# Minibinder variants against an AbiEii toxin

The target is a Micromonosporaceae nucleotidyl transferase, the AbiEii toxin of a type IV toxin–antitoxin system. Its sequence, possibly a single domain, is: MRARTGLSIGPVLAFEDAVGLKVRALHDRAAHRDFIDIHAANTQLSWIELETLGARHTAGFSLEELADRLGAIGERDPRAFLSYGLSESDIDELRSWAWRWESDIRTRLASGETGPEGPPEGEWDSYLDEL

The site comprises a strand near the target's N terminus, its flanking loops and nearby helices. The starting binder is: SINYLPEARANVGGYILARDEEDGIFAAQVISVDGDEVTLRDFAEGEEYIYRRDGNKLTLIAQ

This is the structural model for those sequences.
């Protein structure tokens, strides 16, 4: 995989905003990189903290949607994970991690949790759209 | 509350989202800014990369 020779960047963010926008990306599209980045963020932030930050940045945030995205990690072509430098065992661990988080969310939903609600405004949409 | 990278000396330690055509969108911490040279640390992998900045575009000059 080629190194990052040319990038386009957005304005500087606080940590919580950067993480919140990455959780939003996981919630909304769940690209391979989104799993990788949020798995890394989970070494510093709990699943609950990640959900809270994601919701803060996502109109229409839904724990059910996030769980669906996590559960679907197995549908992501593993060749793209390999191209990011993950070994097969790293991919297995990443998938297991995603399914554990999915299971935790679904258990909490089954117990009656409604999850954090996102703002109605699209305050952060332009940041992502202009990258 | 939004700070652009030209003001990044005050924002060292802050974070950006970046898009690479091949690698997609990732998060990086601003480690240092020295004129038009910006050092970023990828959030997921921890390695530091040095770029030359022109507006919102970065070109890799060292890793």
């Amino acid at each position: 995989m080629r190194a990052r020779t040319g990038l386009s960047i957005g304005p500087v963010l606080a940590f919580e905003d950067a993480v919140g926008l990455k959780v939003r990306a996981l919630h909304d599209r769940a690209a391979h990189r989104d799993f990788i980045d949020i798995h890394a963020a989970n070494t510093q932030l709990s699943w609950i903290e990640l959900e809270t930050l994601g919701a803060r940045h996502t109109a229409g945030f839904s724990l059910e949607e996030l769980a669906d995205r996590l559960g679907a990690i197995g549908e992501r072509d593993p060749r793209a994970f390999l191209s990011y430098g993950l070994s097969e065992s790293d991919i297995d661990e990443l998938r297991s991690w995603a399914w554990r988080w999915e299971s935790d969310i679904r258990t909490r939903l089954a117990s009656g949790e409604t999850g954090p609600e996102g703002p109605p405004e699209g305050e952060w949409d332009s940041y992502l759209d202009e990258l | 509350s939004i700070n652009y990278l030209p003001e990044a000396r005050a924002n060292v330690g802050g974070y950006i989202l970046a898009r690479d055509e091949e690698d997609g969108i990732f998060a990086a911490q601003v480690i240092s800014v020295d004129g038009d040279e910006v050092t970023l640390r990828d959030f997921a992998e921890g390695e530091e990369y040095i770029y030359r900045r022109d507006g919102n575009k970065l070109t890799l000059i060292a890793q």

None of these binders was made or assayed, so structures and outcomes alike are computed. Each round edits the parent sequence, the best binder so far. Residues belong to the binder unless identified as the target's.

1. What does p.Ala8Leu do at a helix position with no steady target contact? The predicted effect is positive, and the edit is kept. Leu8 packs against target Ile9, probably because its longer side chain reaches a nonpolar surface that alanine cannot. Neighbouring Glu7 also gains contact with target Val12.

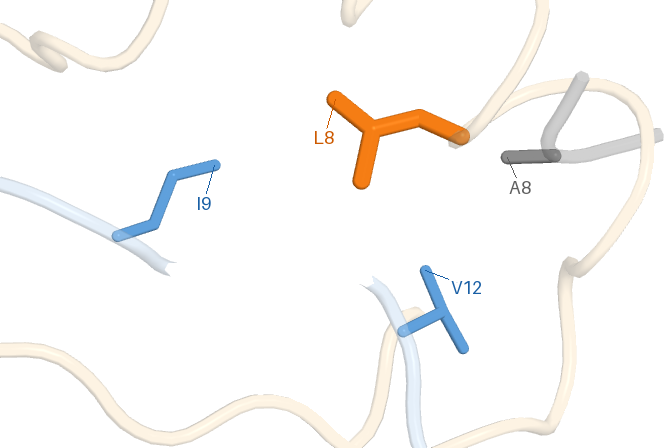
The p.Ala8Leu edit is shown with the old side chain gray, the new one orange, and target Ile9 and Val12 blue. Each close-up shows one of several predicted models, with close polar atoms joined by dashes; the text follows the consensus of the predictions, so the two can differ.

2. Leu17, in the first strand, pairs with target Gly10 and nestles against target Ala18, Leu21, Lys22 and Tyr127. How does p.Leu17Thr fare? Its predicted effect is strongly negative, so leucine stays. Threonine keeps backbone pairing but trades those helix contacts for target Leu13, suggesting that it is too short and polar for the pocket.

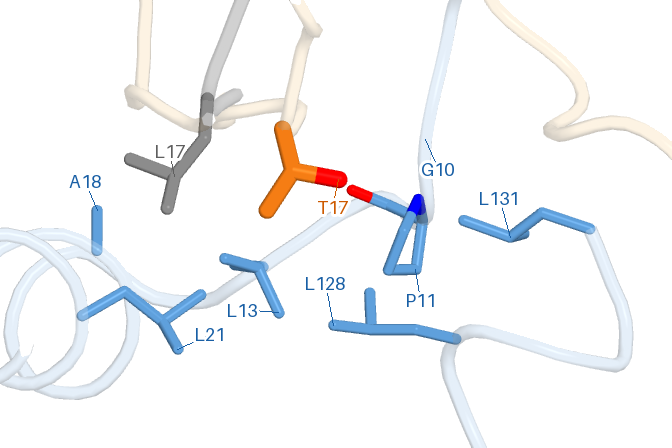
The p.Leu17Thr edit is shown with target Gly10, Leu13, Ala18 and Leu21.

3. In the same strand, Gly14 grazes target Val12 and Leu13, while Tyr15 pairs with target Leu13 and contacts target Phe15. What follows from p.Gly14Ala + p.Tyr15Phe? The predicted effect is strongly negative, and both are dropped. No reliable bound arrangement emerges, so contacts cannot tell whether the added methyl, the missing hydroxyl or both are responsible.

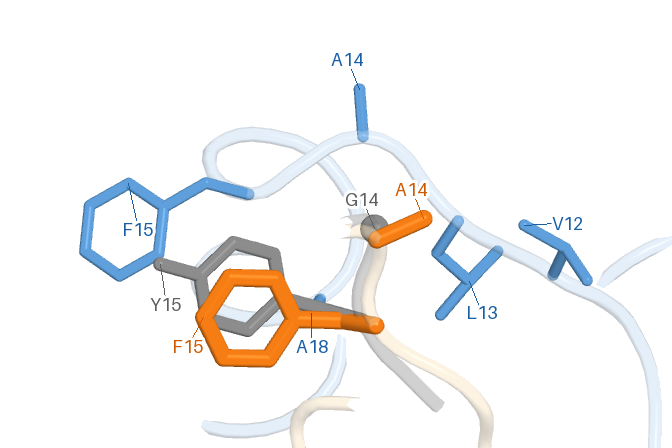
The p.Gly14Ala + p.Tyr15Phe edits appear beside target Val12, Leu13 and Phe15.

4. What if p.Tyr15Val alone replaces the ring lying against target Phe15? Again the predicted effect is large and negative, leaving the parent sequence unchanged. The binder cannot be placed with confidence; valine may be too short to cover the target's aromatic surface.

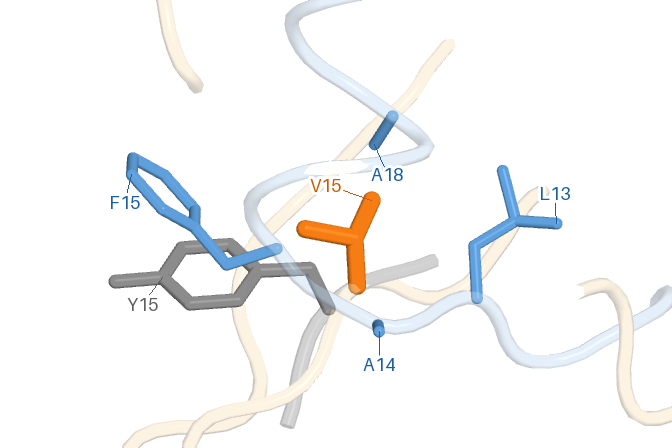
The p.Tyr15Val edit appears beside target Leu13, Phe15 and Ala18.

5. Glu7, in the helix, touches target Val12 and hydrogen-bonds to its backbone. What does p.Glu7Leu bring? The predicted effect is strongly negative, and glutamate remains. Leucine contacts target Pro11 instead. Its side chain cannot accept a hydrogen bond, which may leave the target's loop backbone without a polar partner.

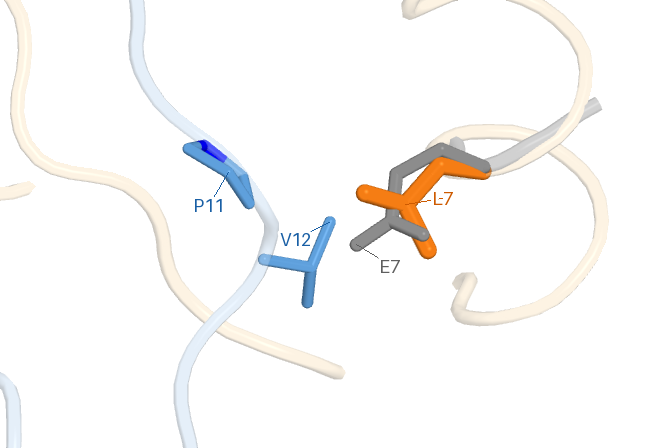
The p.Glu7Leu edit is drawn with target Pro11 and Val12.

6. Arg19, in the first strand, pairs with target Ser8, touches target Leu131 and hydrogen-bonds to that leucine's backbone. How does p.Arg19Tyr compare? With a negative predicted effect, it is set aside. Tyrosine retains the pairing and packing but loses the bond to target Leu131. That loss need not be the cause, since a broad, rigid ring may simply fit poorly.

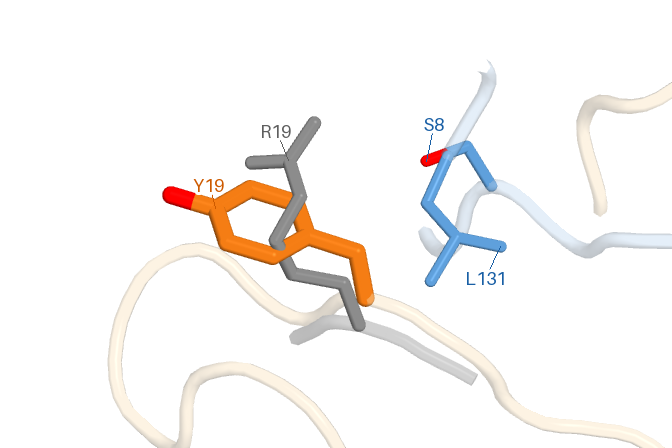
The p.Arg19Tyr edit is drawn with target Ser8 and Leu131.

7. Ile16, also in the first strand, rests against target Ile9 and Val12. What happens with p.Ile16Lys? The predicted effect is strongly negative, so isoleucine stays. The modelled complex becomes uncertain, plausibly because burying a charge among these nonpolar side chains is costly.

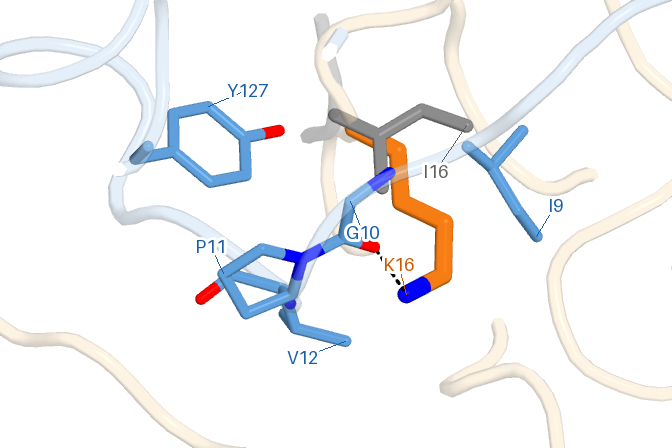
The p.Ile16Lys edit is shown near target Ile9, Val12 and Tyr127.

8. Gly24, in the second strand, only brushes target Arg29. What comes of p.Gly24Asp? The predicted effect is positive, and the edit joins the parent sequence. Aspartate forms a salt bridge with target Arg2 and a hydrogen bond with target Tyr84. Its carboxylate seems to suit this polar, arginine-rich patch.

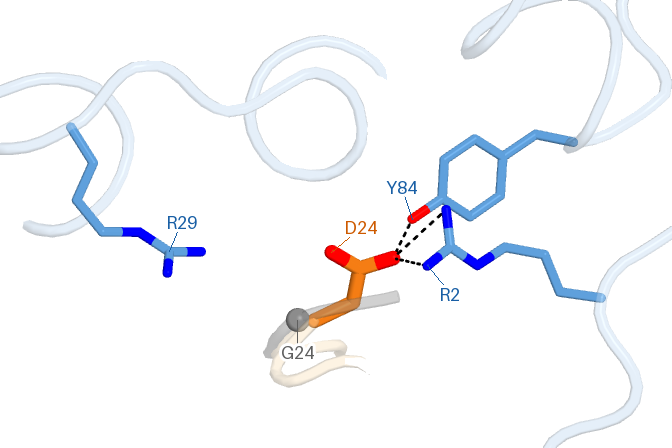
The p.Gly24Asp edit is shown near target Arg2, Arg29 and Tyr84.

9. In the loops, Glu21 touches target Arg4 and hydrogen-bonds to target Thr5, while Asn56 bonds to target Ser8 and Ile9. What does p.Glu21Asp + p.Asn56Asp do? The predicted effect is roughly neutral, and neither edit is kept. Both aspartates make only glancing contact, suggesting that the original loop bonds contribute little overall.

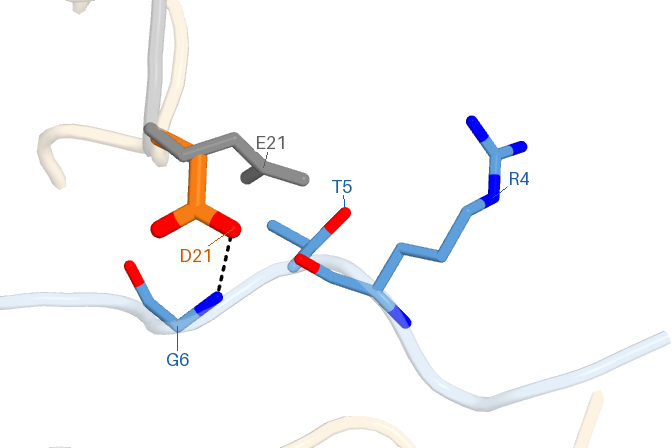
The p.Glu21Asp edit appears with target Arg4, Thr5 and Gly6.

10. Ala27, in the second strand, scarcely reaches target Lys22 and Asp37. How does p.Ala27Gln fare? A strongly negative predicted effect rules it out. Glutamine contacts target Ala18 and Lys22 and bonds to the former's backbone, but Leu17 and Arg19 lose hydrogen bonds to target Tyr127 and Leu131, respectively. Accommodating its polar amide may disturb the surrounding fit.

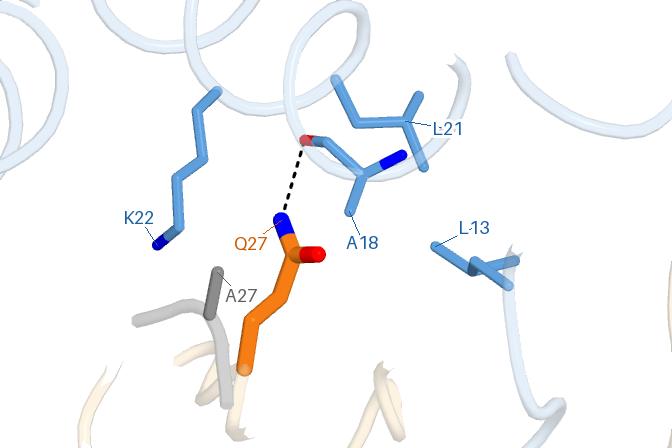
The p.Ala27Gln edit appears with target Ala18, Leu21 and Lys22.

11. What about p.Ala27Ile, at that same position facing target Lys22 and Asp37? Here the predicted effect is positive, and the edit carries forward. Isoleucine lies against target Ala18, Val19, Lys22 and Asp37, with a backbone hydrogen bond to the last. The contrast with glutamine suggests that this space suits branched, nonpolar bulk.

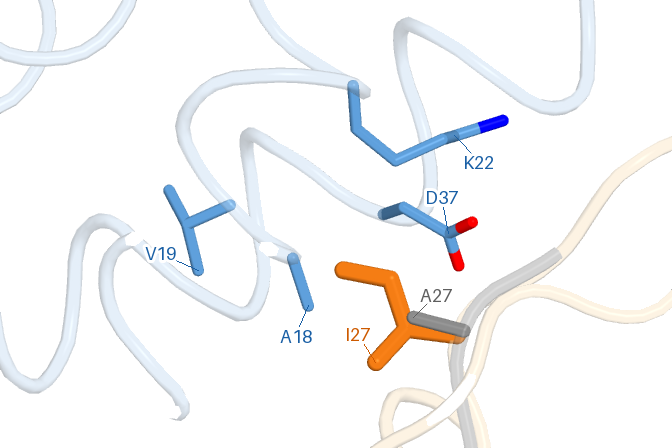
The p.Ala27Ile edit is drawn among target Ala18, Val19, Lys22 and Asp37.

12. Ile16 contacts target Ile9 and Val12, and loop residue Glu45 forms a salt bridge with target Arg33. What results from p.Ile16Ala + p.Glu45Gln? The predicted effect is about neutral, so the parent sequence stands. Ala16 still touches target Ile9, while Gln45 hydrogen-bonds to target Arg33 and the backbone of target Tyr84. At least in this pairing, position 16 seems to tolerate shrinking better than it tolerates lysine's charge.

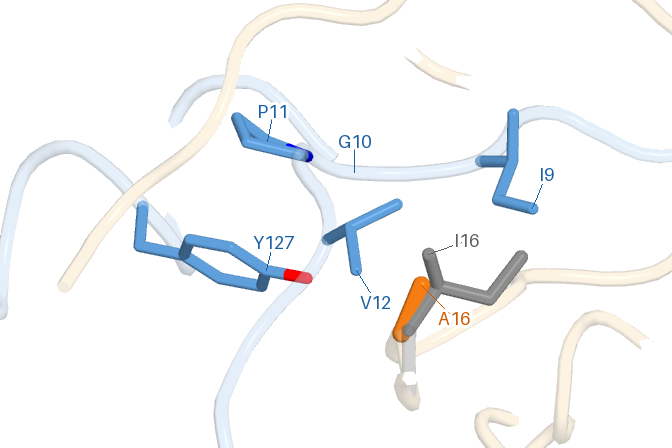
The p.Ile16Ala edit is drawn beside target Ile9, Val12 and Tyr127.

13. What happens when p.Glu45Lys reverses the charge paired with target Arg33? Little change is predicted, and the edit is not adopted. Lysine gives up the salt bridge and bonds to the backbone of target Tyr84. This loop position apparently can make do with another polar partner.

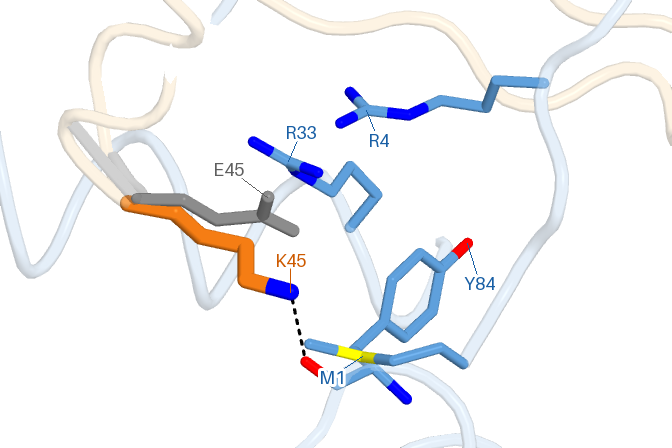
The p.Glu45Lys edit is shown with target Arg4, Arg33 and Tyr84.

14. Loop residue Asn56 hydrogen-bonds to target Ser8 and Ile9 and leans on the latter. How does p.Asn56Phe compare? Its predicted effect is essentially neutral, and asparagine stays. Phenylalanine preserves backbone pairing and covers target Ile9, Gly10 and Pro11. Meanwhile Tyr4 and Glu7 lose contacts along that stretch, perhaps cancelling the gain.

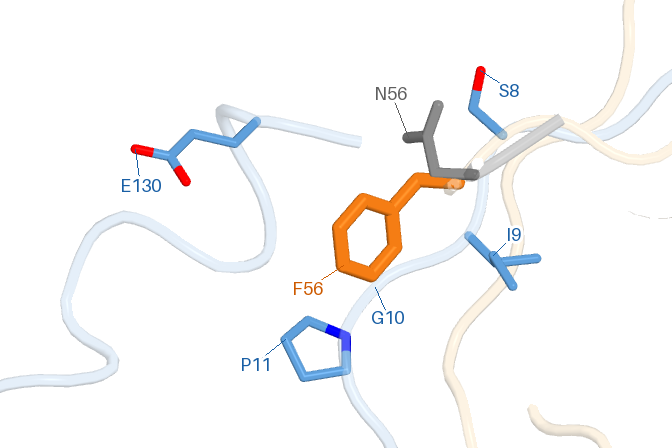
The p.Asn56Phe edit is shown with target Ser8, Ile9, Gly10 and Pro11.

15. Asp42, in the third strand, forms salt bridges with target Arg4 and Arg33 but lies near the like charge of target Asp37. Arg53, in the fourth, has no lasting target contact. What does p.Asp42Tyr + p.Arg53Ala do? The predicted effect is positive, and both edits are kept. Tyr42 packs against target Met1 and Arg4, Asp20 gains a salt bridge to target Arg4, and Ala53 makes no steady contact. New packing and relief of repulsion may help, but neither edit is tried alone, so neither can take the credit.

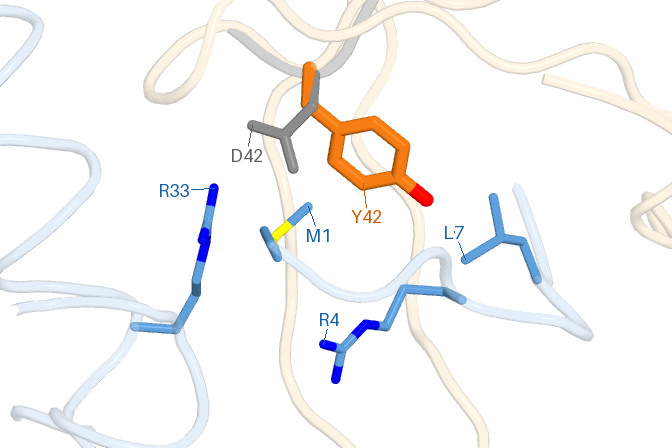
The p.Asp42Tyr edit appears among target Met1, Arg4, Leu7 and Arg33.

16. Arg19 still pairs with target Ser8 and both touches and hydrogen-bonds to target Leu131. What follows from p.Arg19Leu? The predicted effect is about neutral, so arginine remains. Like tyrosine, leucine keeps the pairing and packing without the side-chain hydrogen bond. Shape therefore seems to matter more here than that bond or the charge.

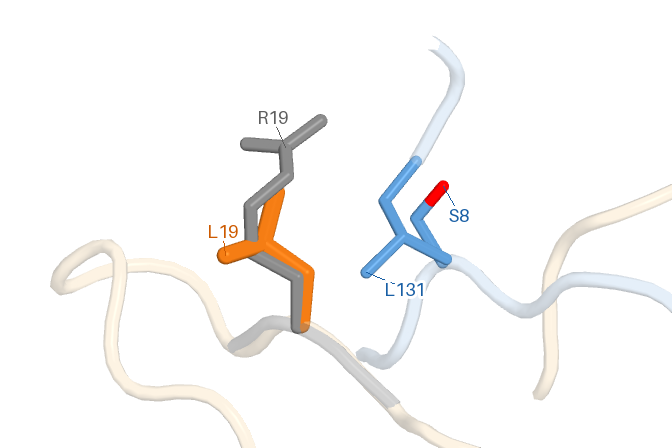
The p.Arg19Leu edit appears beside target Ser8 and Leu131.

The best variant in the series carries p.Ala8Leu + p.Gly24Asp + p.Ala27Ile + p.Asp42Tyr + p.Arg53Ala. Relative to the start, the predicted effect is strongly positive, and the interface is confidently modelled. Its sequence is: SINYLPELRANVGGYILARDEEDDIFIAQVISVDGDEVTLRYFAEGEEYIYRADGNKLTLIAQ

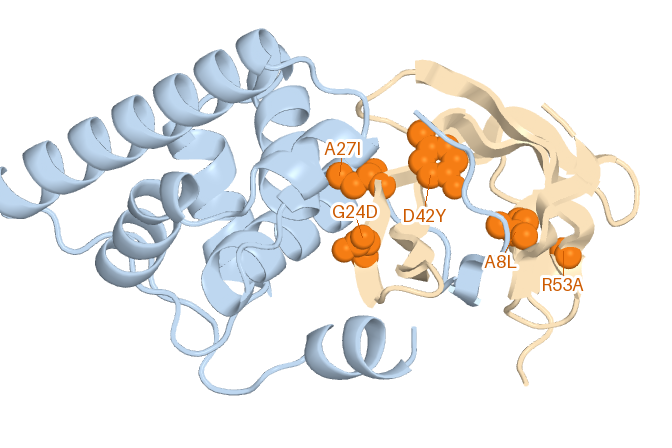
The whole final complex shows the target in pale blue and the binder in pale orange, with side chains that differ from the start as orange spheres.

The predictions favor a binder that pairs with the target's backbone, here through positions 15, 19, 56, 58 and 60, and surrounds that pairing with nonpolar packing. Leu8 and Ile16 cover target Ile9, Tyr15 meets target Phe15, and Leu17 and Ile27 fit around target Lys22. Polar groups are favored where they find partners, as Glu7 does at target Val12 and Asp24 at target Tyr84. Tyrosine at 42 is favored in combination with alanine at 53, while loop positions 21, 45 and 56 appear permissive, and 19 accepts arginine or leucine.

The predictions argue against lysine at 16, threonine at 17, glutamine at 27, leucine at 7, valine at 15 and tyrosine at 19, and they favor leaving the Gly14–Tyr15 pair intact.